# Designing an antibody Fv against an archaeal FeoA-like protein

The surface this binder covers runs from a patch of β-strands and a proline-containing loop across to neighbouring helices, mixing nonpolar side chains with exposed backbone and scattered charges. It belongs to an archaeal ferrous iron transporter FeoA-like domain-containing protein.

Target sequence: MRAMEKKLSEMNFDEEGTVKQIEEEFRKQIAGMGIRVGKKVRMATKQPIKGPVVVEVDKAVTSLGLGVAEKIVVEVG

Starting Fv: VH: QVQLVQSGAEVKKPGSSVKVSCKASGYTFNSYLLSWVRQAPGQGLEWIGGILPKYDATNYNAKFQGRVTITVDKSTTTAYMELSSLRSEDTAVYFCARDVIDEGGGYNVVWGQGTTVTVSS VL: DIQMTQSPSSLSASVGDRVTITCKASQSILSDLAWYQQKPGKAPKFLIYAASTLQSGVPDRFSGSGSGTDFTLTISSLQPEDFATYFCQQLFILPYTFGQGTKLEIK

Modelled complex:
């Protein structure tokens, strides 16, 4: 298992991944944050239980709710 | 425990700029999002922008893009928010707020005491 | 940006009353909603996140519910120290927008 898909919400601190899928319903909003298929994202903080997820994309910080993060699939490894 | 201590009140003229400081203590400064939020008199809260010091990565509310700059000094664990081209509608209390993961792994937000900025002629 | 609309804008109630404050999002924010209490001249106090998860140290007379677009903060038995303004905030997508606030006055 070299490449693994996981939800953005499941990334470990400082892990980097490439966006593979975004649920269609939220795609426009998430793209407005600079997150779209093919983008590299990094989990920028330790993740709180039930709290927002903070990621770095293109040297910008983006913070988004856990529910949104669960709608984004990333490929790691 | 996390504490955020902000600089004192400011009175400014229209067209000038203001720089508010927010000194963090008691927690790792670099690893959490620090945001600036303002509240005009008798009004609600408005998110201005935030910074993640580890990556020097920022995000600004489009309403303030071009007029606001958020920076950090990691050696003093101090964040700054500078707002330029001030107008009377920028009169507000400006807060810094910081994400924290508490002892049980849960999410918390710690706020500074606020800095009153008054813009008048 | 996601608009958050609170209602009512103010209300008066007596100690011991059950009060309910609502917050409506202009689009689905799933369960990514927080509630704050703010007393005059003070910074907001974080009460609830993830729509229903109470922050440590918050009395259990406070509760939150809802998902999607419609959310409710409930105080089951109002106490004198609960006189304050309450704000909701969506934590779904930046910029994290707040409701306009609900001023709770104790009769």
């Amino acid at each position: 298992m070299r490449a693994m898909e996981k939800k953005l919400s499941e990334m470990n601190f400082d892990e980097e991944g490439t966006v593979k899928q975004i649920e269609e319903e939220f795609r426009k909003q998430i793209a407005g944050m600079g997150i779209r298929v093919g983008k590299k994202v990094r989990m920028a903080t330790k993740q709180p239980i039930k709290g927002p997820v903070v990621v770095e994309v293109d040297k910008a910080v983006t913070s988004l709710g856990l529910g949104v993060a669960e709608k984004i699939v990333v490929e790691v490894g | 425990q996390v504490q955020l201590v902000q600089s004192g009140a400011e009175v400014k003229k229209p067209g000038s700029s203001v720089k508010v400081s927010c000194k963090a203590s008691g927690y790792t400064f670099n690893s959490y999002l620090l945001s600036w939020v303002r509240q005009a008199p008798g009004q609600g809260l408005e998110w201005i922008g935030g910074i993640l010091p580890k990556y020097d990565a920022t995000n600004y509310n489009a309403k303030f893009q071009g007029r606001v700059t958020i920076t950090v000094d990691k050696s003093t664990t101090t964040a700054y928010m500078e707002l330029s081209s001030l107008r009377s509608e920028d009169t507000a209390v400006y807060f810094c707020a910081r994400d924290v993961i508490d002892e049980g792994g849960g999410y918390n937000v710690v706020w500074g005491q606020g800095t009153t900025v008054t813009v008048s002629s | 940006d996601i608009q958050m609309t609170q209602s009512p804008s103010s209300l008066s109630a007596s100690v011991g009353d059950r009060v309910t404050i609502t917050c409506k999002a202009s689009q689905s924010i799933l369960s990514d909603l927080a509630w704050y209490q703010q007393k005059p001249g003070k910074a907001p106090k974080f009460l609830i996140y993830a729509a229903s998860t109470l922050q440590s140290g918050v009395p259990d007379r406070f509760s939150g519910s809802g998902s999607g677009t419609d959310f409710t903060l409930t105080i089951s038995s109002l106490q004198p120290e609960d006189f304050a303004t309450y704000f909701c905030q969506q934590l779904f997508i930046l910029p994290y927008t707040f409701g306009q606030g609900t001023k709770l006055e104790i009769k």

Binder residues are marked HC for the heavy chain or LC for the light chain, and unmarked residues belong to the target. Numbering is sequential along each chain and follows no antibody scheme. Every structure and every effect on binding here is computed, not measured.

At the start, CDR-H2 lies over the strands around V61, and CDR-H3 follows the loop from K46 to P52. CDR-L1 and CDR-L3 cover T62 to V68 and the helix carrying F26. Each variant makes one swap in the running best, which is initially the starting Fv.

## 1. HC position 55

In our computational screen, Y to L at HC position 55 is predicted to strengthen binding. The CDR-H2 tyrosine hydrogen-bonds to D14 and rests against R42, A44 and E56, whereas leucine keeps only the contact with E56. A smaller side chain may fit this charged patch more easily, but the contacts alone do not explain the gain. This variant becomes the running best.

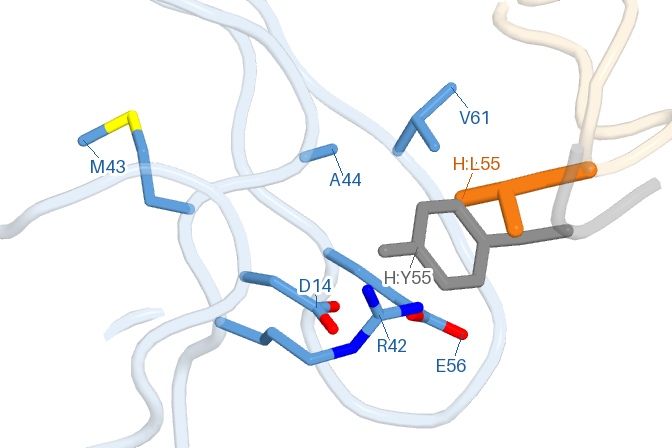
Y to L at HC position 55, with the old side chain gray, the new one orange, and target residues including D14, R42, A44 and E56 blue. Dashes in these pictures mark polar contacts in a single prediction; only those that persist from model to model count as bonds in the text.

## 2. HC position 101

The binder bearing I to N at HC position 101 is predicted to underperform the running best. Isoleucine in CDR-H3 lies against K46, Q47 and P48, while asparagine finds no lasting partner. LC L91 gains P52, but the backbone hydrogen bond from HC G105 to I49 disappears and LC L94 leaves T62. A nonpolar side chain here probably helps seat CDR-H3 on the target loop, and isoleucine stays.

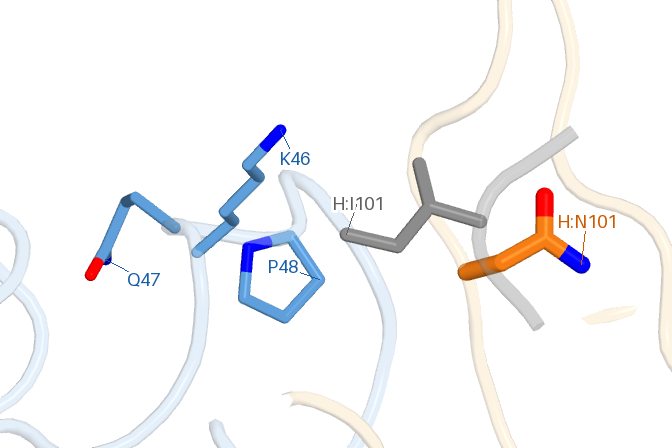
I to N at HC position 101, beside K46, Q47 and P48.

## 3. HC position 105

The expected effect on affinity of G to W at HC position 105 is detrimental. This CDR-H3 glycine pairs its backbone with that of I49, and tryptophan holds no steady contact at all. Other contacts shift: HC K54 gains a salt bridge to D14 but nears the like charge of R42, and HC L52 leaves V61. The close backbone approach may leave no room for a large ring. Glycine is kept.

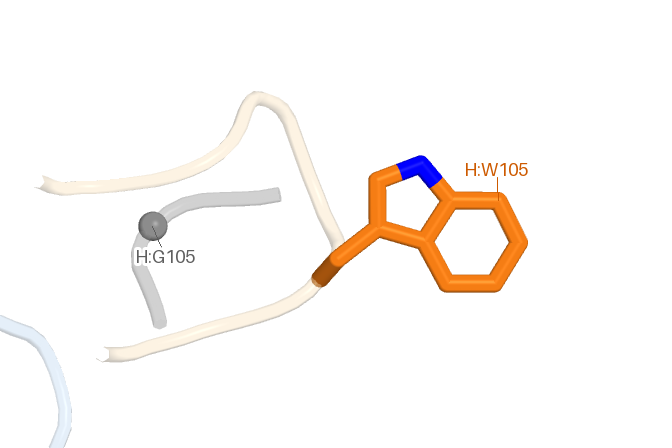
G to W at HC position 105, with the old binder laid onto the new pose and no target residue near enough to draw.

## 4. HC position 57

With A to D at HC position 57, the variant's predicted standing is far below the running best. Alanine in CDR-H2 sits against V61. With aspartate, the binder cannot be placed reliably on the target, so there are no new contacts to read. The likely cost is pressing a charge against a nonpolar side chain, with E56 nearby. The swap is dropped.

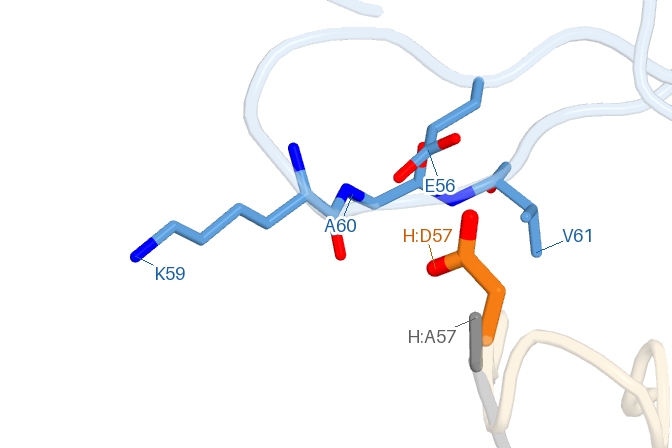
A to D at HC position 57, with the variant laid onto the earlier pose near E56, K59, A60 and V61.

## 5. LC position 50

If A to Q at LC position 50 goes ahead, the variant is expected to match the running best. Both side chains touch K50 from CDR-L2, and in the variant LC T53 also meets that lysine and hydrogen-bonds to it. Extra contact with a flexible lysine may be worth little when water can serve it equally well. Alanine remains.

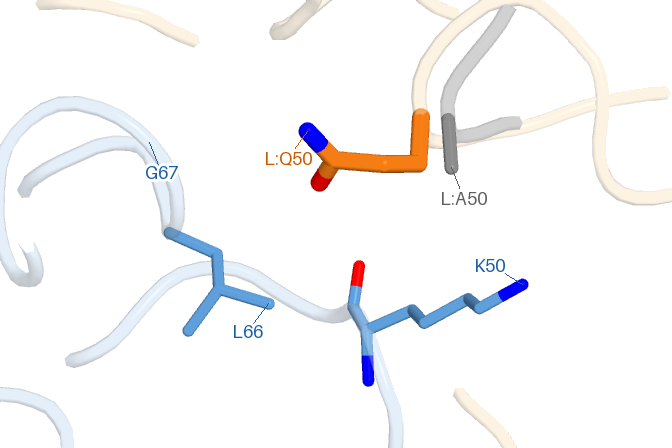
A to Q at LC position 50, with K50, L66 and G67.

## 6. HC position 107

Our calculations predict that Y to D at HC position 107 leaves binding about unchanged. The CDR-H3 tyrosine covers P48, G51 and P52, and aspartate has no stable contact. Elsewhere, HC L52 moves from V61 to V54, HC N59 loses its bond to V61, and HC I101 leaves K46. A new salt bridge from HC K54 to D14 and a bond from LC D32 to the V68 backbone may offset the losses. The running best keeps tyrosine.

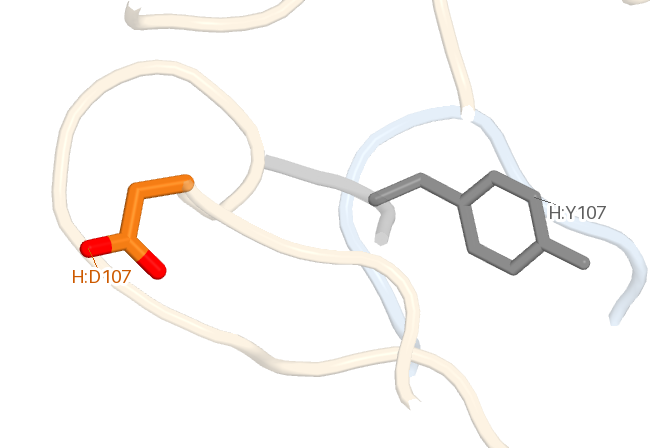
Y to D at HC position 107, with the old binder laid onto the new pose and no target residue within drawing range.

## 7. LC position 94

The binder with L to V at LC position 94 is modelled as weaker than the running best. Leucine in CDR-L3 lies across T62 and S63, but valine only grazes T62, and LC A50 loses K50. Both side chains are nonpolar, so the difference is probably reach: valine is shorter and branches closer to the backbone. Leucine stays.

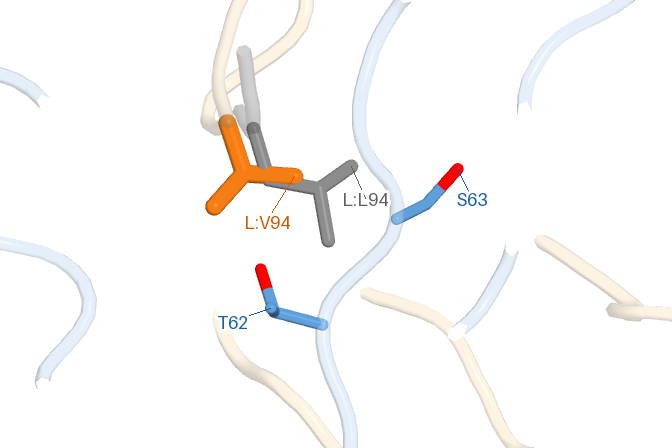
L to V at LC position 94, next to T62 and S63.

## 8. LC position 53

For T to Y at LC position 53, the computed effect on affinity is unfavorable. Threonine in CDR-L2 only brushes K50, while tyrosine settles against it. The contacts do not account for the decline, and they show that touching more of the target need not improve a design. The swap is set aside.

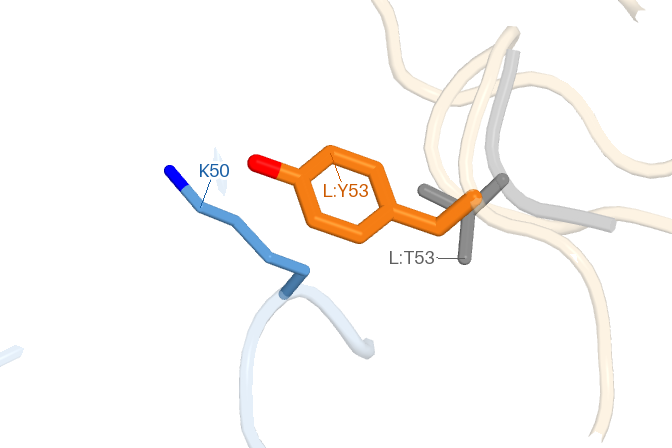
T to Y at LC position 53, beside K50.

## 9. HC position 101

With I to V at HC position 101, predicted binding stands about level with the running best. Valine gives up K46 and Q47 but still rests on P48. Set beside the asparagine variant, this suggests that nonpolar contact with the proline ring is the useful part of this position. Isoleucine is carried forward.

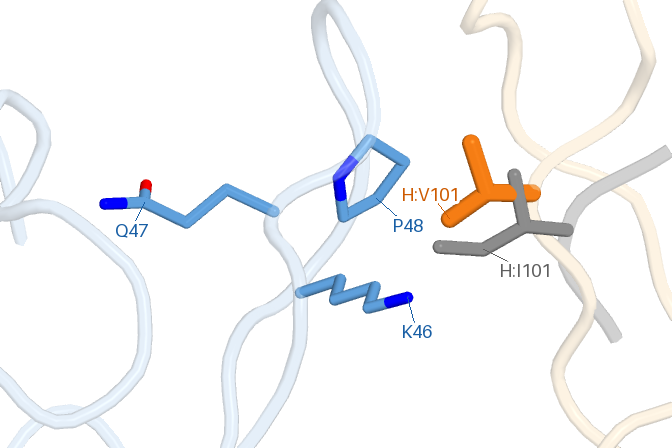
I to V at HC position 101, with K46, Q47 and P48.

## 10. HC position 105

If G to I at HC position 105 goes ahead, the running best is expected to remain the better binder. Like tryptophan, isoleucine loses the backbone bond to I49 and offers no steady contact in return. Glycine may be favored for its small size or for the backbone angles it allows, and it stays.

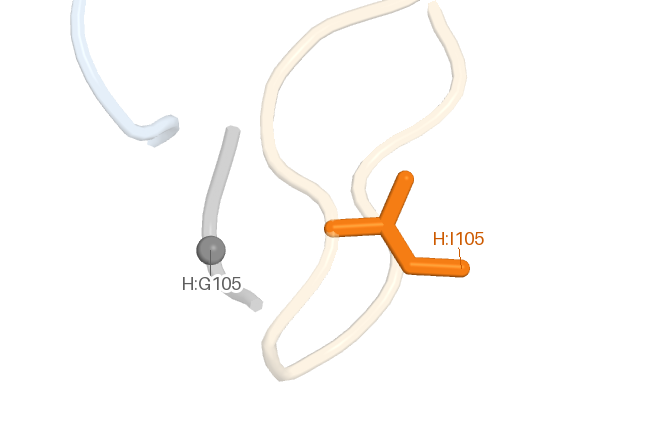
G to I at HC position 105, with the old binder laid onto the new pose and no target residue close enough to show.

## 11. LC position 32

In the screen, D to I at LC position 32 is predicted to weaken binding greatly. The CDR-L1 aspartate sits against G65 and hydrogen-bonds to the backbone of G67. The variant yields no trustworthy bound arrangement. Isoleucine's side chain cannot accept a hydrogen bond, so it plausibly leaves a backbone NH at the start of the target helix without a partner. Aspartate is retained.

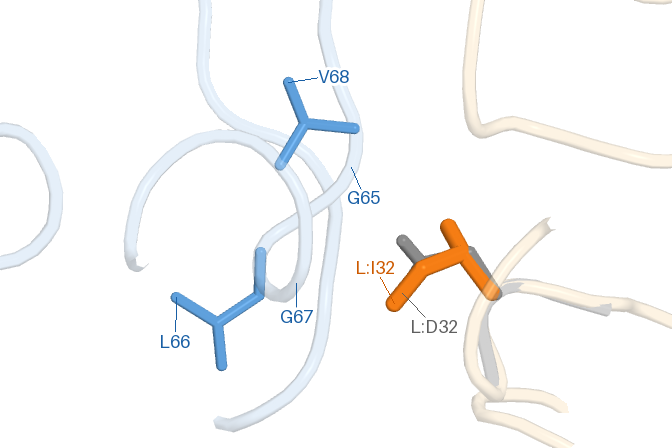
D to I at LC position 32, with the variant laid onto the earlier pose near G65, L66, G67 and V68.

## 12. LC position 94

The binder bearing L to S at LC position 94 is predicted to fall far short of the running best. Leucine spans T62 and S63, whereas the serine variant's placement is too uncertain to assign contacts. Serine is smaller and more polar than valine and fares worse still, which suggests that this site needs both length and nonpolar surface. Leucine again stays.

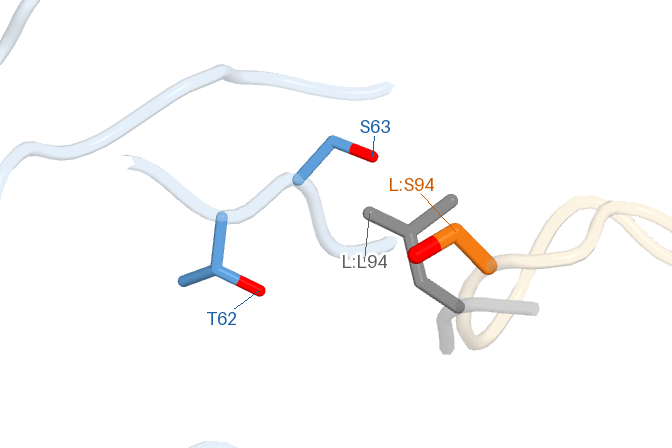
L to S at LC position 94, with T62 and S63.

## 13. HC position 107

The modelled effect on affinity of Y to P at HC position 107 is detrimental. Proline touches I49 and K50 in place of P48, G51 and P52. Among other shifts, HC S31 gains a backbone bond to K46, while HC G105 loses its bond to I49. Since aspartate is tolerated here, the cause is more likely proline's constraint on the CDR-H3 backbone than the missing aromatic ring. Tyrosine is kept.

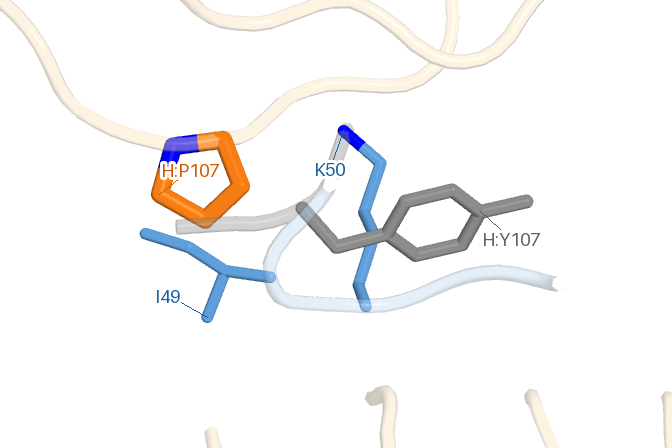
Y to P at HC position 107, with the old binder laid onto the new pose beside I49 and K50.

## 14. LC position 92

With F to L at LC position 92, the variant's predicted standing is above the running best. Leucine in CDR-L3 preserves phenylalanine's contacts with F26 and V68 and its backbone bond to G65, and it also meets G67. The branched side chain may nestle between the helices better than a flat ring. This variant, which also carries HC L55, becomes the running best.

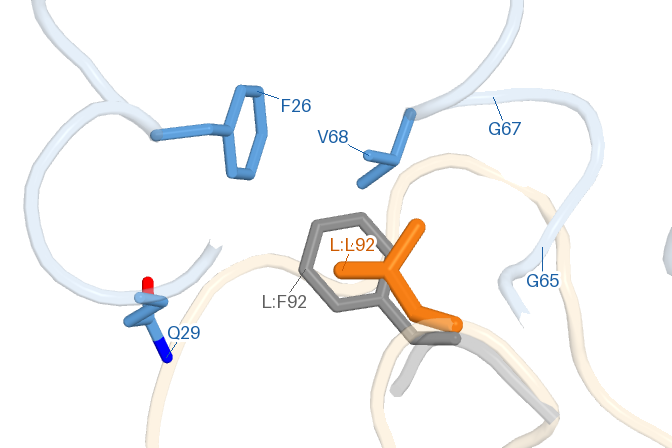
F to L at LC position 92, among F26, Q29, G65, G67 and V68.

## 15. LC position 53

If T to S at LC position 53 goes ahead, binding is expected to stay about the same. In the current running best, threonine hydrogen-bonds to K50, whereas serine makes only glancing contact. That bond seems to contribute little, in line with variant 5. Threonine remains.

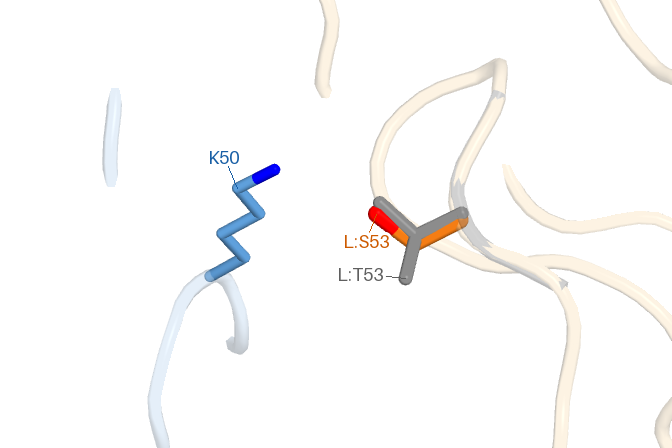
T to S at LC position 53, near K50.

## 16. LC position 30

Our calculations predict that L to F at LC position 30 strengthens binding. Phenylalanine in CDR-L1 keeps leucine's contacts with F26 and G67 and extends to K71, although HC L33 loses its packing against V54. The broader ring probably covers more of the helical surface, including the hydrocarbon stem of the lysine. The swap joins the running best.

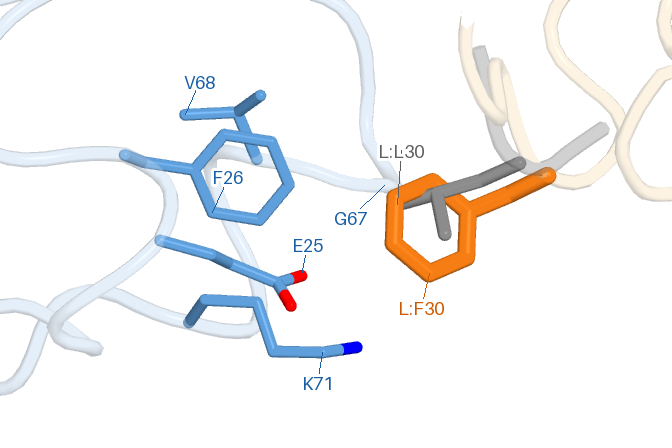
L to F at LC position 30, with E25, F26, G67, V68 and K71.

## 17. HC position 33

The binder bearing L to R at HC position 33 is predicted to underperform the running best. Leucine in CDR-H1 skims V54 and S63, and arginine touches P52 and S63 just as lightly. HC L55 gains V61, while LC L94 loses T62. A long charged side chain without an acidic partner may disturb the neighbouring packing. The swap is not kept.

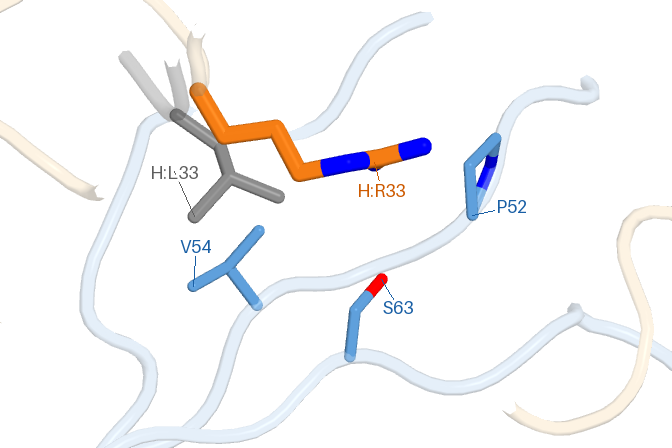
L to R at HC position 33, near P52, V54 and S63.

## The resulting design

The best design overall is variant 16, combining Y to L at HC position 55, F to L at LC position 92 and L to F at LC position 30. Its predicted binding is far better than that of the starting Fv, and its interface is modelled with confidence.

Final Fv: VH: QVQLVQSGAEVKKPGSSVKVSCKASGYTFNSYLLSWVRQAPGQGLEWIGGILPKLDATNYNAKFQGRVTITVDKSTTTAYMELSSLRSEDTAVYFCARDVIDEGGGYNVVWGQGTTVTVSS VL: DIQMTQSPSSLSASVGDRVTITCKASQSIFSDLAWYQQKPGKAPKFLIYAASTLQSGVPDRFSGSGSGTDFTLTISSLQPEDFATYFCQQLLILPYTFGQGTKLEIK

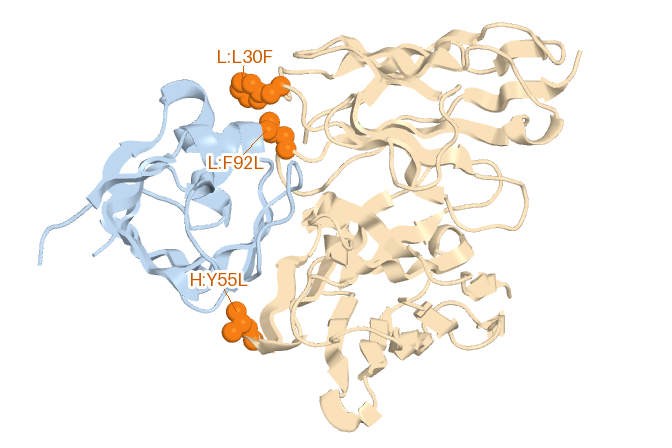
The whole final complex, with the target pale blue, the binder pale orange, and side chains that differ from the start as orange spheres.

## What this target wants from a binder

The predictions favor hydrogen bonds to the target's exposed backbone. LC D32 engages L66 and G67, the backbones of LC L91 and LC L92 meet G65, and HC G105 pairs with I49. Aspartate at LC 32 and glycine at HC 105 are preferred to the replacements tried, and every variant seen to lose the I49 bond is predicted to bind less well.

Around those bonds, they favor nonpolar side chains sized to each site. Phenylalanine at LC 30 and leucine at LC 92 suit the patch at F26 and G67, and leucine at LC 94 reaches T62 and S63. Isoleucine or valine at HC 101 covers P48, alanine at HC 57 fits against V61, and leucine is preferred to tyrosine at HC 55. There is more latitude at LC 50 (alanine or glutamine), LC 53 (threonine or serine) and HC 107 (tyrosine or aspartate).

The largest predicted penalties come from aspartate at HC 57, isoleucine at LC 32 and serine at LC 94. The predictions also disfavor bulk at HC 105 or LC 53, valine at LC 94, asparagine at HC 101, proline at HC 107 and arginine at HC 33.